# Side-chain requirements of a minibinder for a Caldicellulosiruptor DNA polymerase beta domain

The binder covers a patch made up of a helix, its flanking loops and the start of a strand, where hydrophobic side chains lie among charged residues and accessible backbone. This surface belongs to the target, a DNA polymerase beta domain protein region from Caldicellulosiruptor. The binder is a helical miniprotein of 92 residues.

Target sequence: MKFGIEDTIFEKIIELIRNEKSIKKAILFGSRARGDYKNNSDIDIAIVVDGETTAGFKLDLDEAAGLYKVDIIELDKLEDEVFKNKILKEGIVIFERGV

Starting binder: NYSEEEVERIVREVVRELSERLRRLVEKHPDDVERGLAWIRPQVRKRVAEKISASISEEQVDEILLRSMRRLKKLMREVLEEVKAKRAAAQQ

Predicted starting complex, target first:
């Protein structure tokens, strides 16, 4: 398990993110990044995108996640600077393109 | 393309049509989460296909599917918590 997420589910999520060419970076945040998650906690992911994700990306993530809820936000579209800085401070980079 | 109100109306109708059957299925098989998940996906796709026109964008179809799936999965979680609570009470 990584971050309380079953390995097969986590690997499917990462593969979906990797296959989205527009995604440059993905940051896990929220309780799973802090370590205070419960079994039913959401999977909170902030993405850095150059362009747009393909149609169906969020649906594919939802299907890969089984009973978990995956929340996707675009980091650069956040206007709340306090929230953005919290993600950057507490978040864990789970994918970065070209690294 | 549909307005936000029309998208939401379709989502509510799909969820309403499937909720009682999903609740009963989850209550009957609370230890088999995959059974509920496997049941939802084709049922949601069928109901959405029955309610949309051929001119709707793929993006809006995916949005309707996503909203519907999320609400039904939330119902599954709620039902599973109800079953867990009843089992805990019965063991005391």
């Amino acid at each position: 398990m990584k971050f309380g997420i079953e390995d097969t589910i986590f690997e499917k999520i990462i593969e979906l993110i990797r296959n989205e060419k527009s995604i440059k970076k993905a940051i896990l945040f929220g309780s799973r990044a802090r370590g205070d998650y419960k079994n039913n906690s959401d999977i909170d992911i902030a993405i850095v995108v150059d362009g747009e994700t393909t149609a169906g990306f969020k649906l594919d993530l939802d299907e890969a996640a089984g009973l978990y809820k995956v929340d996707i936000i675009e980091l650069d579209k956040l206007e709340d600077e306090v929230f953005k800085n919290k993600i950057l401070k507490e978040g864990i980079v789970i994918f970065e393109r070209g690294v | 393309n549909y307005s936000e109100e029309e998208v939401e109306r379709i989502v509510r109708e799909v969820v309403r049509e499937l909720s009682e059957r999903l609740r009963r299925l989850v209550e009957k098989h609370p230890d088999d989460v995959e059974r509920g998940l496997a049941w939802i996906r084709p049922q949601v796709r069928k109901r959405v296909a029955e309610k949309i026109s051929a001119s709707i964008s793929e993006e809006q179809v995916d949005e309707i599917l996503l909203r519907s799936m999320r609400r039904l999965k939330k119902l599954m979680r709620e039902v599973l918590e109800e079953v867990k609570a009843k089992r805990a009470a019965a063991q005391q």

The structures and rankings that follow are all predictions, with no laboratory measurement behind them. Each round makes one mutation in the incumbent, the best design so far, and the mutation is carried forward only if the variant ranks better.

## The target helix and the binder's periphery

Round 1 introduces L65G in the binder's third helix, where Leu65 rests against target Leu59. The variant ranks far worse. Glycine scarcely reaches Leu59, and the penalty probably reflects both lost hydrophobic packing and glycine's tendency to loosen a helix.

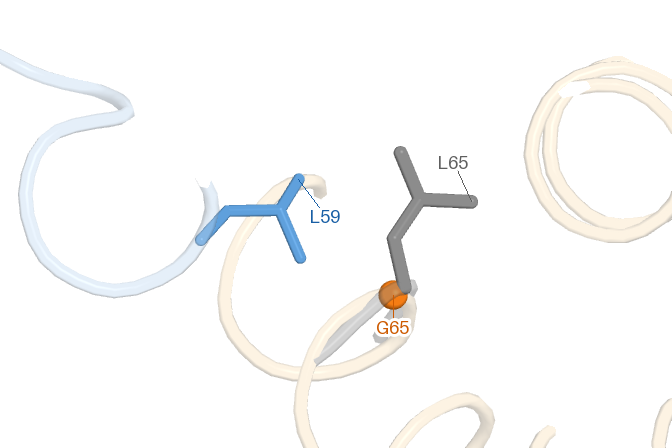
L65G beside target Leu59, with the old side chain in gray, the new one in orange and target residues in blue. Throughout, dashed lines are the polar contacts of just the one model drawn; only those that persist from model to model count as bonds in the text.

Round 2 makes E6Q in the first helix, where binder Glu6 has no lasting contact with the target. The ranking is essentially unchanged. Gln6 also stays out of the interface, and a salt bridge that appears between binder Arg70 and target Asp62 brings no evident benefit.

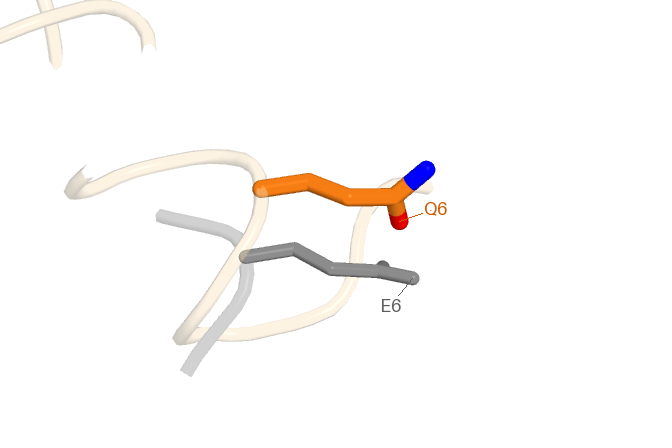
E6Q, with no target residue near enough to be drawn.

In round 3, L65A shortens the binder leucine that meets target Leu59. The variant ranks about level with the incumbent and is not kept. Alanine still packs against Leu59, while binder Arg41 gains a hydrogen bond to the backbone of target Glu63 and binder Glu59 meets target Ala55. A helix-favoring methyl group seems sufficient in this background, where glycine is not.

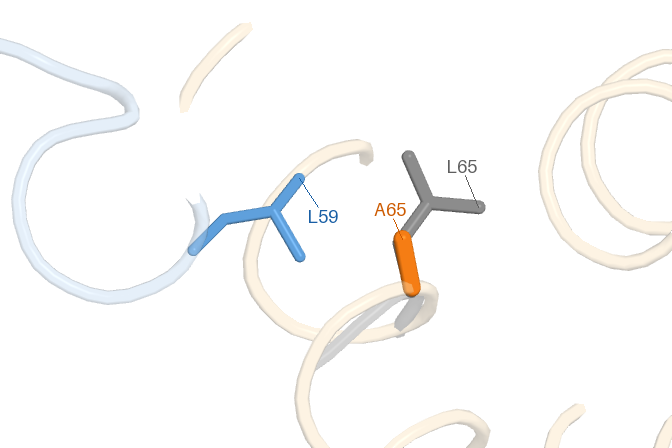
L65A beside target Leu59.

Round 4 tests L66K at a binder leucine that lies against target Lys58, Leu59 and Asp62. This design ranks far worse, and it cannot be placed reliably on the target. Plausibly, a charge is poorly accommodated in this packed position, particularly a positive one near Lys58.

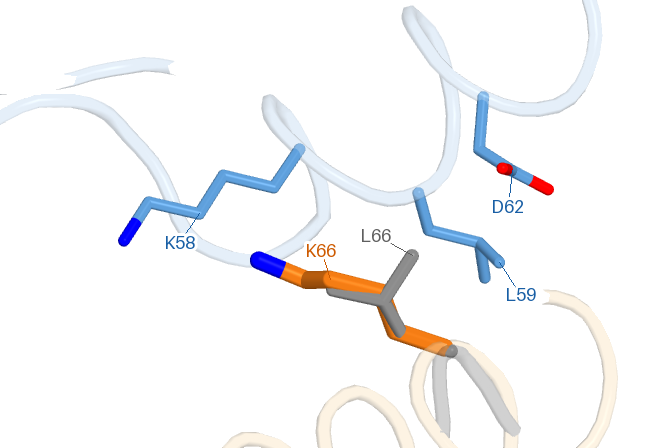
L66K laid onto the earlier design's pose, with target Lys58, Leu59 and Asp62.

In round 5, M69A trims a binder methionine that only grazes target Asp62. The variant ranks better and becomes the incumbent. Ala69 makes equally marginal contact, so the contacts do not explain the gain. A small residue may support the helix or leave its neighbors more room.

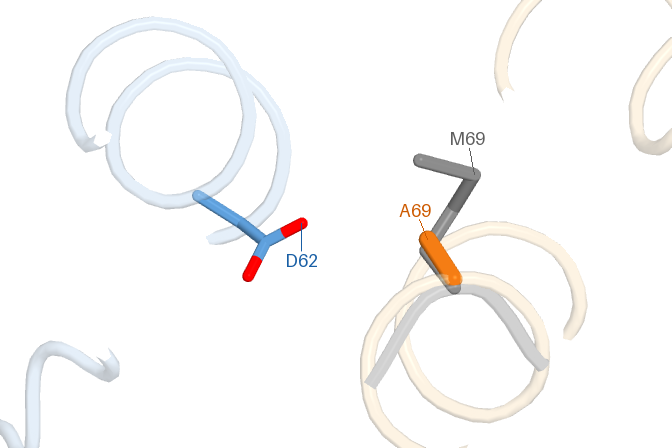
M69A beside target Asp62.

## The target strand

Round 6 makes R70K, replacing a binder arginine that hydrogen-bonds to the backbone of target Val70. The result ranks worse. Lysine keeps that bond and adds a salt bridge to target Asp71, so lost contacts cannot account for the decline. An exposed ion pair may contribute little, since both charges are already well solvated.

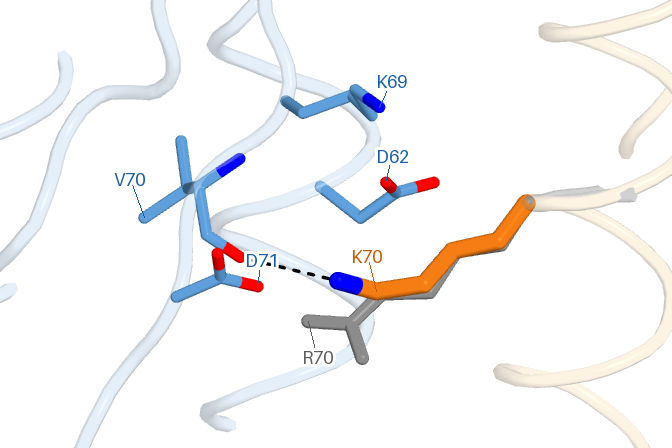
R70K with target Asp62, Lys69, Val70 and Asp71.

Round 7 exchanges the same backbone-bonding arginine through R70I. This variant ranks far worse. The binder shifts, and Ile70 merely brushes target Asp62. Isoleucine is branched near the backbone and has no polar group, which probably suits it poorly to the edge of a strand.

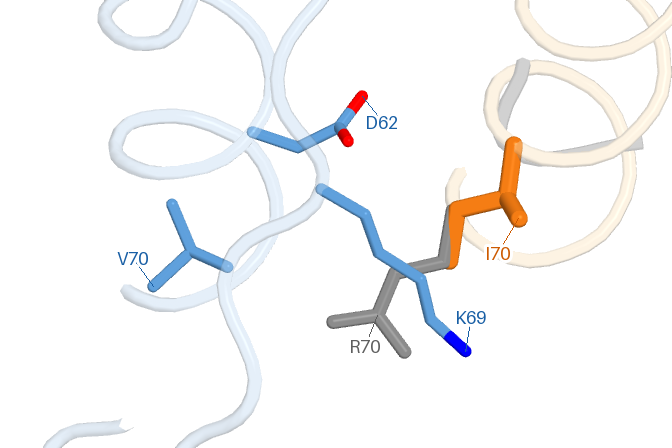
R70I with target Asp62, Lys69 and Val70.

With R70Q, round 8 puts an amide in place of the arginine bonded to target Val70. The design ranks better, and R70Q joins M69A in the incumbent. Gln70 gives up the backbone bond and packs against target Lys69. A polar but neutral side chain may sit beside that lysine more comfortably than either a positive or a wholly hydrophobic one.

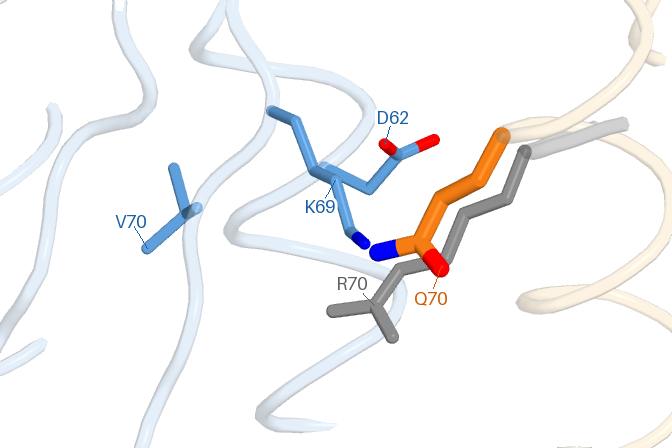
R70Q with target Asp62, Lys69 and Val70.

## The target loop and the acidic end of the helix

Round 9 introduces R77L. Binder Arg77 both lies against target Leu67 and hydrogen-bonds to its backbone. The mutant ranks far worse. Leu77 still touches Leu67, but the hydrogen bond is gone and the binder shifts, separating its Leu66 from target Leu59 and its Met76 from target Leu67. The arginine's directional bond probably helps hold the third helix in register.

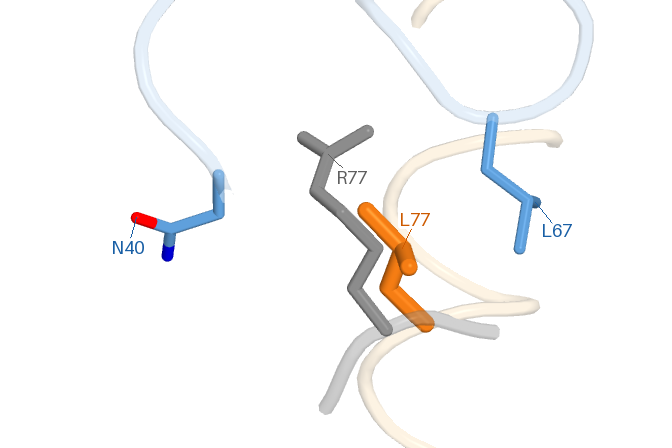
R77L with target Asn40 and Leu67.

In round 10, R41H alters the second helix, where binder Arg41 packs against target Glu63 and forms a salt bridge with it. The ranking is far worse. His41 touches target Leu59 and Glu63 and hydrogen-bonds to target Asp62, but lacks the salt bridge. Binder Arg45 now meets target Leu59 and pairs with Asp60, and binder Asp62 reaches target Ala55, while binder Leu66 loses Leu59. The new contacts apparently cannot make up for the original ion pair and leucine packing.

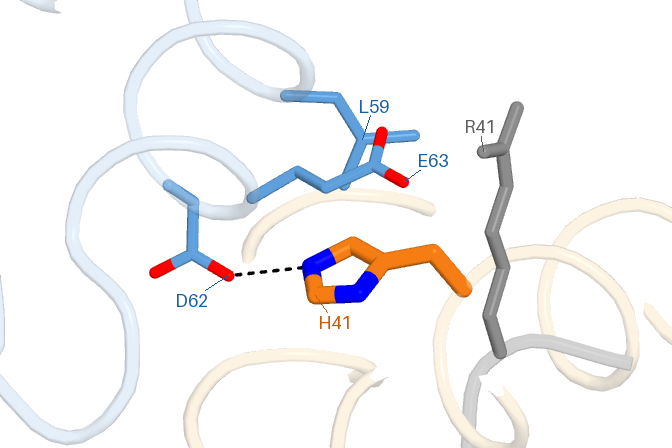
R41H with target Leu59, Asp62 and Glu63.

Round 11 tests K73R. Binder Lys73 hydrogen-bonds to the backbone of target Asp62, Gly66 and Tyr68, packs against Asp62 and Leu67, and forms a salt bridge with that aspartate. Although the charge is preserved, the variant ranks far worse. The binder adopts a different pose, with Arg73 lying against target Leu59, Asp62 and Glu63 and pairing with both acids. Lysine's compact ammonium group likely fits a cluster of backbone carbonyls that the broad, flat guanidinium cannot.

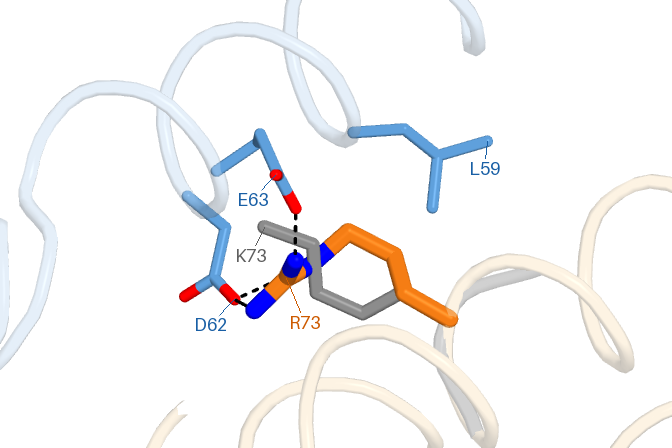
K73R with target Leu59, Asp62 and Glu63, the old binder laid onto the new pose.

## Along the face of the target helix

Round 12 applies L65A to the incumbent carrying M69A and R70Q, in which binder Leu65 still rests on target Leu59. This time the mutation ranks worse. Ala65 keeps the contact and binder Asp62 also reaches Leu59, so the contacts offer no clear cause. With nearby binder position 69 already reduced to alanine, a further loss of bulk may be harder to absorb.

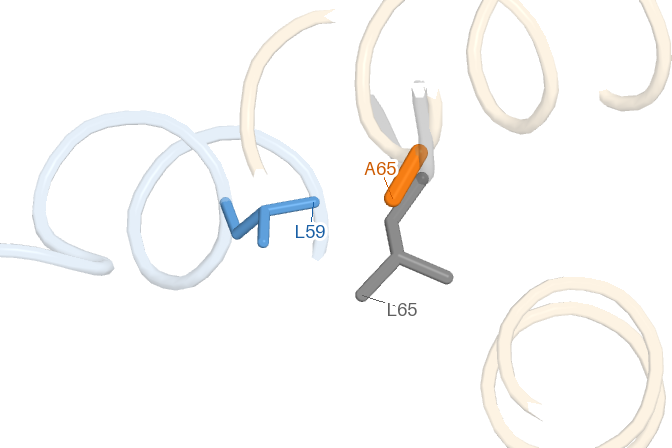
L65A beside target Leu59.

Round 13 makes D62Y at the binder's own Asp62, which hydrogen-bonds to the backbone of target Gly56. The variant ranks better and takes over as incumbent, retaining M69A and R70Q. Tyr62 lies across target Ala55, Gly56 and Leu59, while binder Gln70 loses touch with target Lys69. Glycine leaves a flat place for a ring, and covering this nonpolar patch probably outweighs the lost interactions.

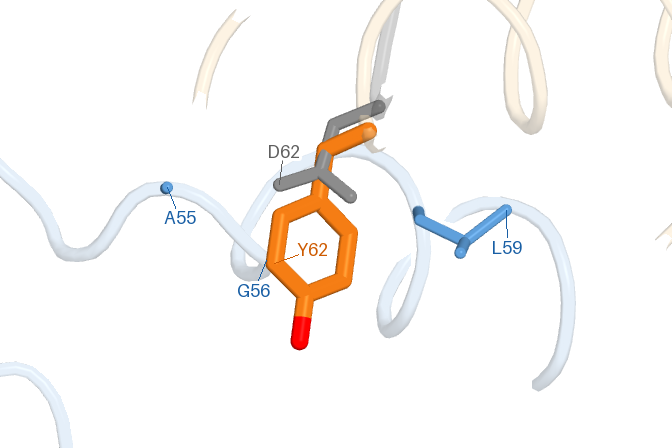
D62Y with target Ala55, Gly56 and Leu59.

In round 14, A69Y enlarges the binder alanine that just skims target Asp62. The design ranks worse, although Tyr69 gains packing against target Glu63. Since alanine outranks both methionine and tyrosine, bulk here may crowd the charged interactions around the target's acids.

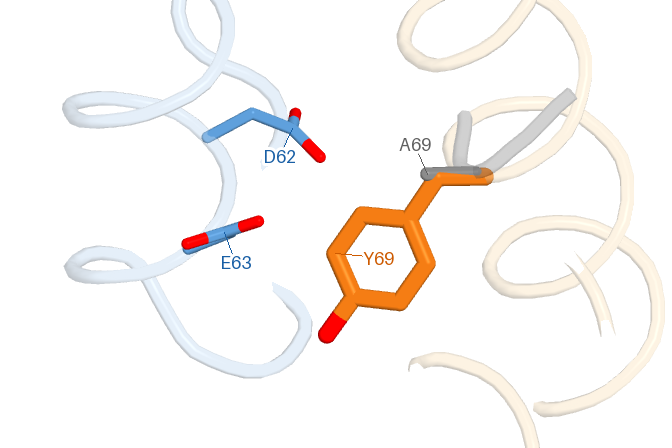
A69Y with target Asp62 and Glu63.

## Around target Leu67

Round 15 introduces K73V at the binder lysine that pairs with target Asp62 and bonds to the backbone around Leu67. It ranks far worse, and no dependable bound arrangement emerges. Valine presumably lacks the reach, charge and hydrogen-bond donor that the site requires.

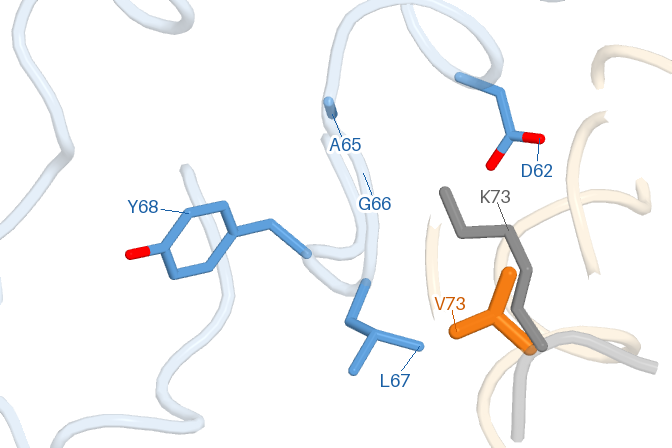
K73V laid onto the earlier design's pose, with target Asp62, Ala65, Gly66, Leu67 and Tyr68.

Round 16 makes M76I, where binder Met76 leans on target Leu67. The two designs rank about equally, so the incumbent stands. Ile76 preserves the contact, and binder Leu37 also reaches Leu67. This position appears to accept more than one hydrophobic shape.

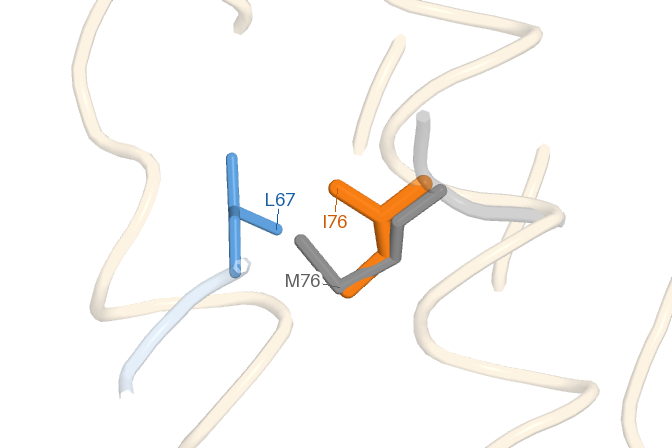
M76I beside target Leu67.

In round 17, K73L places leucine where binder Lys73 engages target Asp62, Leu67 and the loop backbone. The variant ranks far worse and yields no trustworthy pose. Leucine is longer than valine and better suited to a helix, which suggests that the missing ammonium group is the main loss in both mutants.

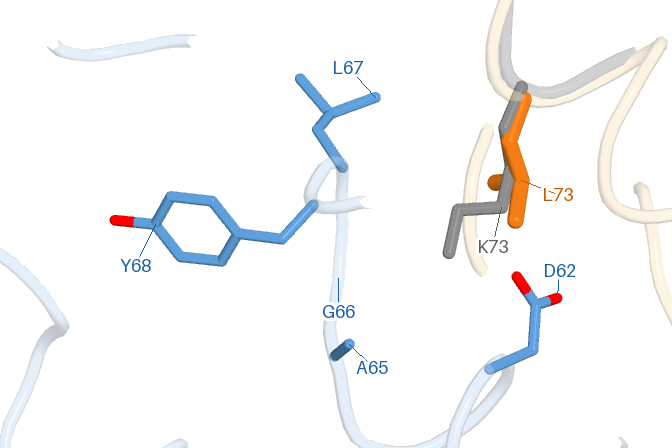
K73L laid onto the earlier design's pose, with target Asp62, Ala65, Gly66, Leu67 and Tyr68.

## The interface as a whole

The best design carries D62Y, M69A and R70Q. It ranks far better than the starting binder, and its interface is predicted with confidence.

Final binder: NYSEEEVERIVREVVRELSERLRRLVEKHPDDVERGLAWIRPQVRKRVAEKISASISEEQVYEILLRSAQRLKKLMREVLEEVKAKRAAAQQ

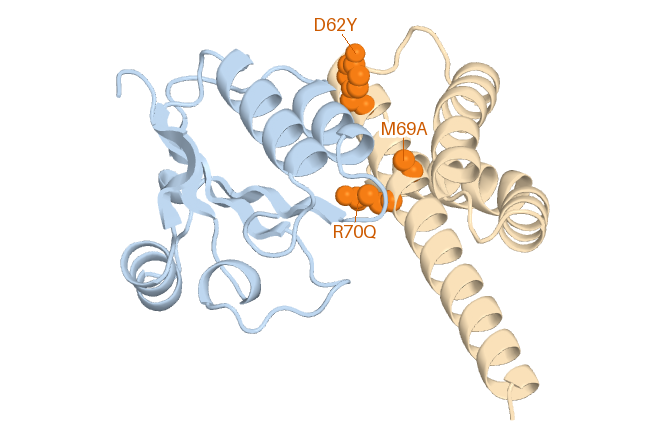
The final complex, with the target in pale blue, the binder in pale orange and the side chains that differ from the start as orange spheres.

The predictions favor a binder anchored by lysine at position 73, pairing with target Asp62 and bonding to the backbone where the helix runs into the loop. Arginine, valine and leucine are all poor substitutes. They also favor arginine at binder position 77, for the backbone of target Leu67, and at position 41, for the charge of target Glu63.

Nonpolar packing is favored on either side of the lysine. An aromatic ring at binder position 62 covers target Ala55, Gly56 and Leu59, and leucines at 65 and 66 add to the contact with Leu59. Methionine or isoleucine at binder position 76 serves for target Leu67. Binder position 69 does best when small, and position 70 when polar and neutral, even though Gln70 keeps no steady contact in the final model.

The predictions disfavor glycine at binder position 65, lysine at 66, bulk at 69 and isoleucine at 70. More generally, they weigh against trading the interactions of binder Arg41, Lys73 or Arg77 for new contacts elsewhere.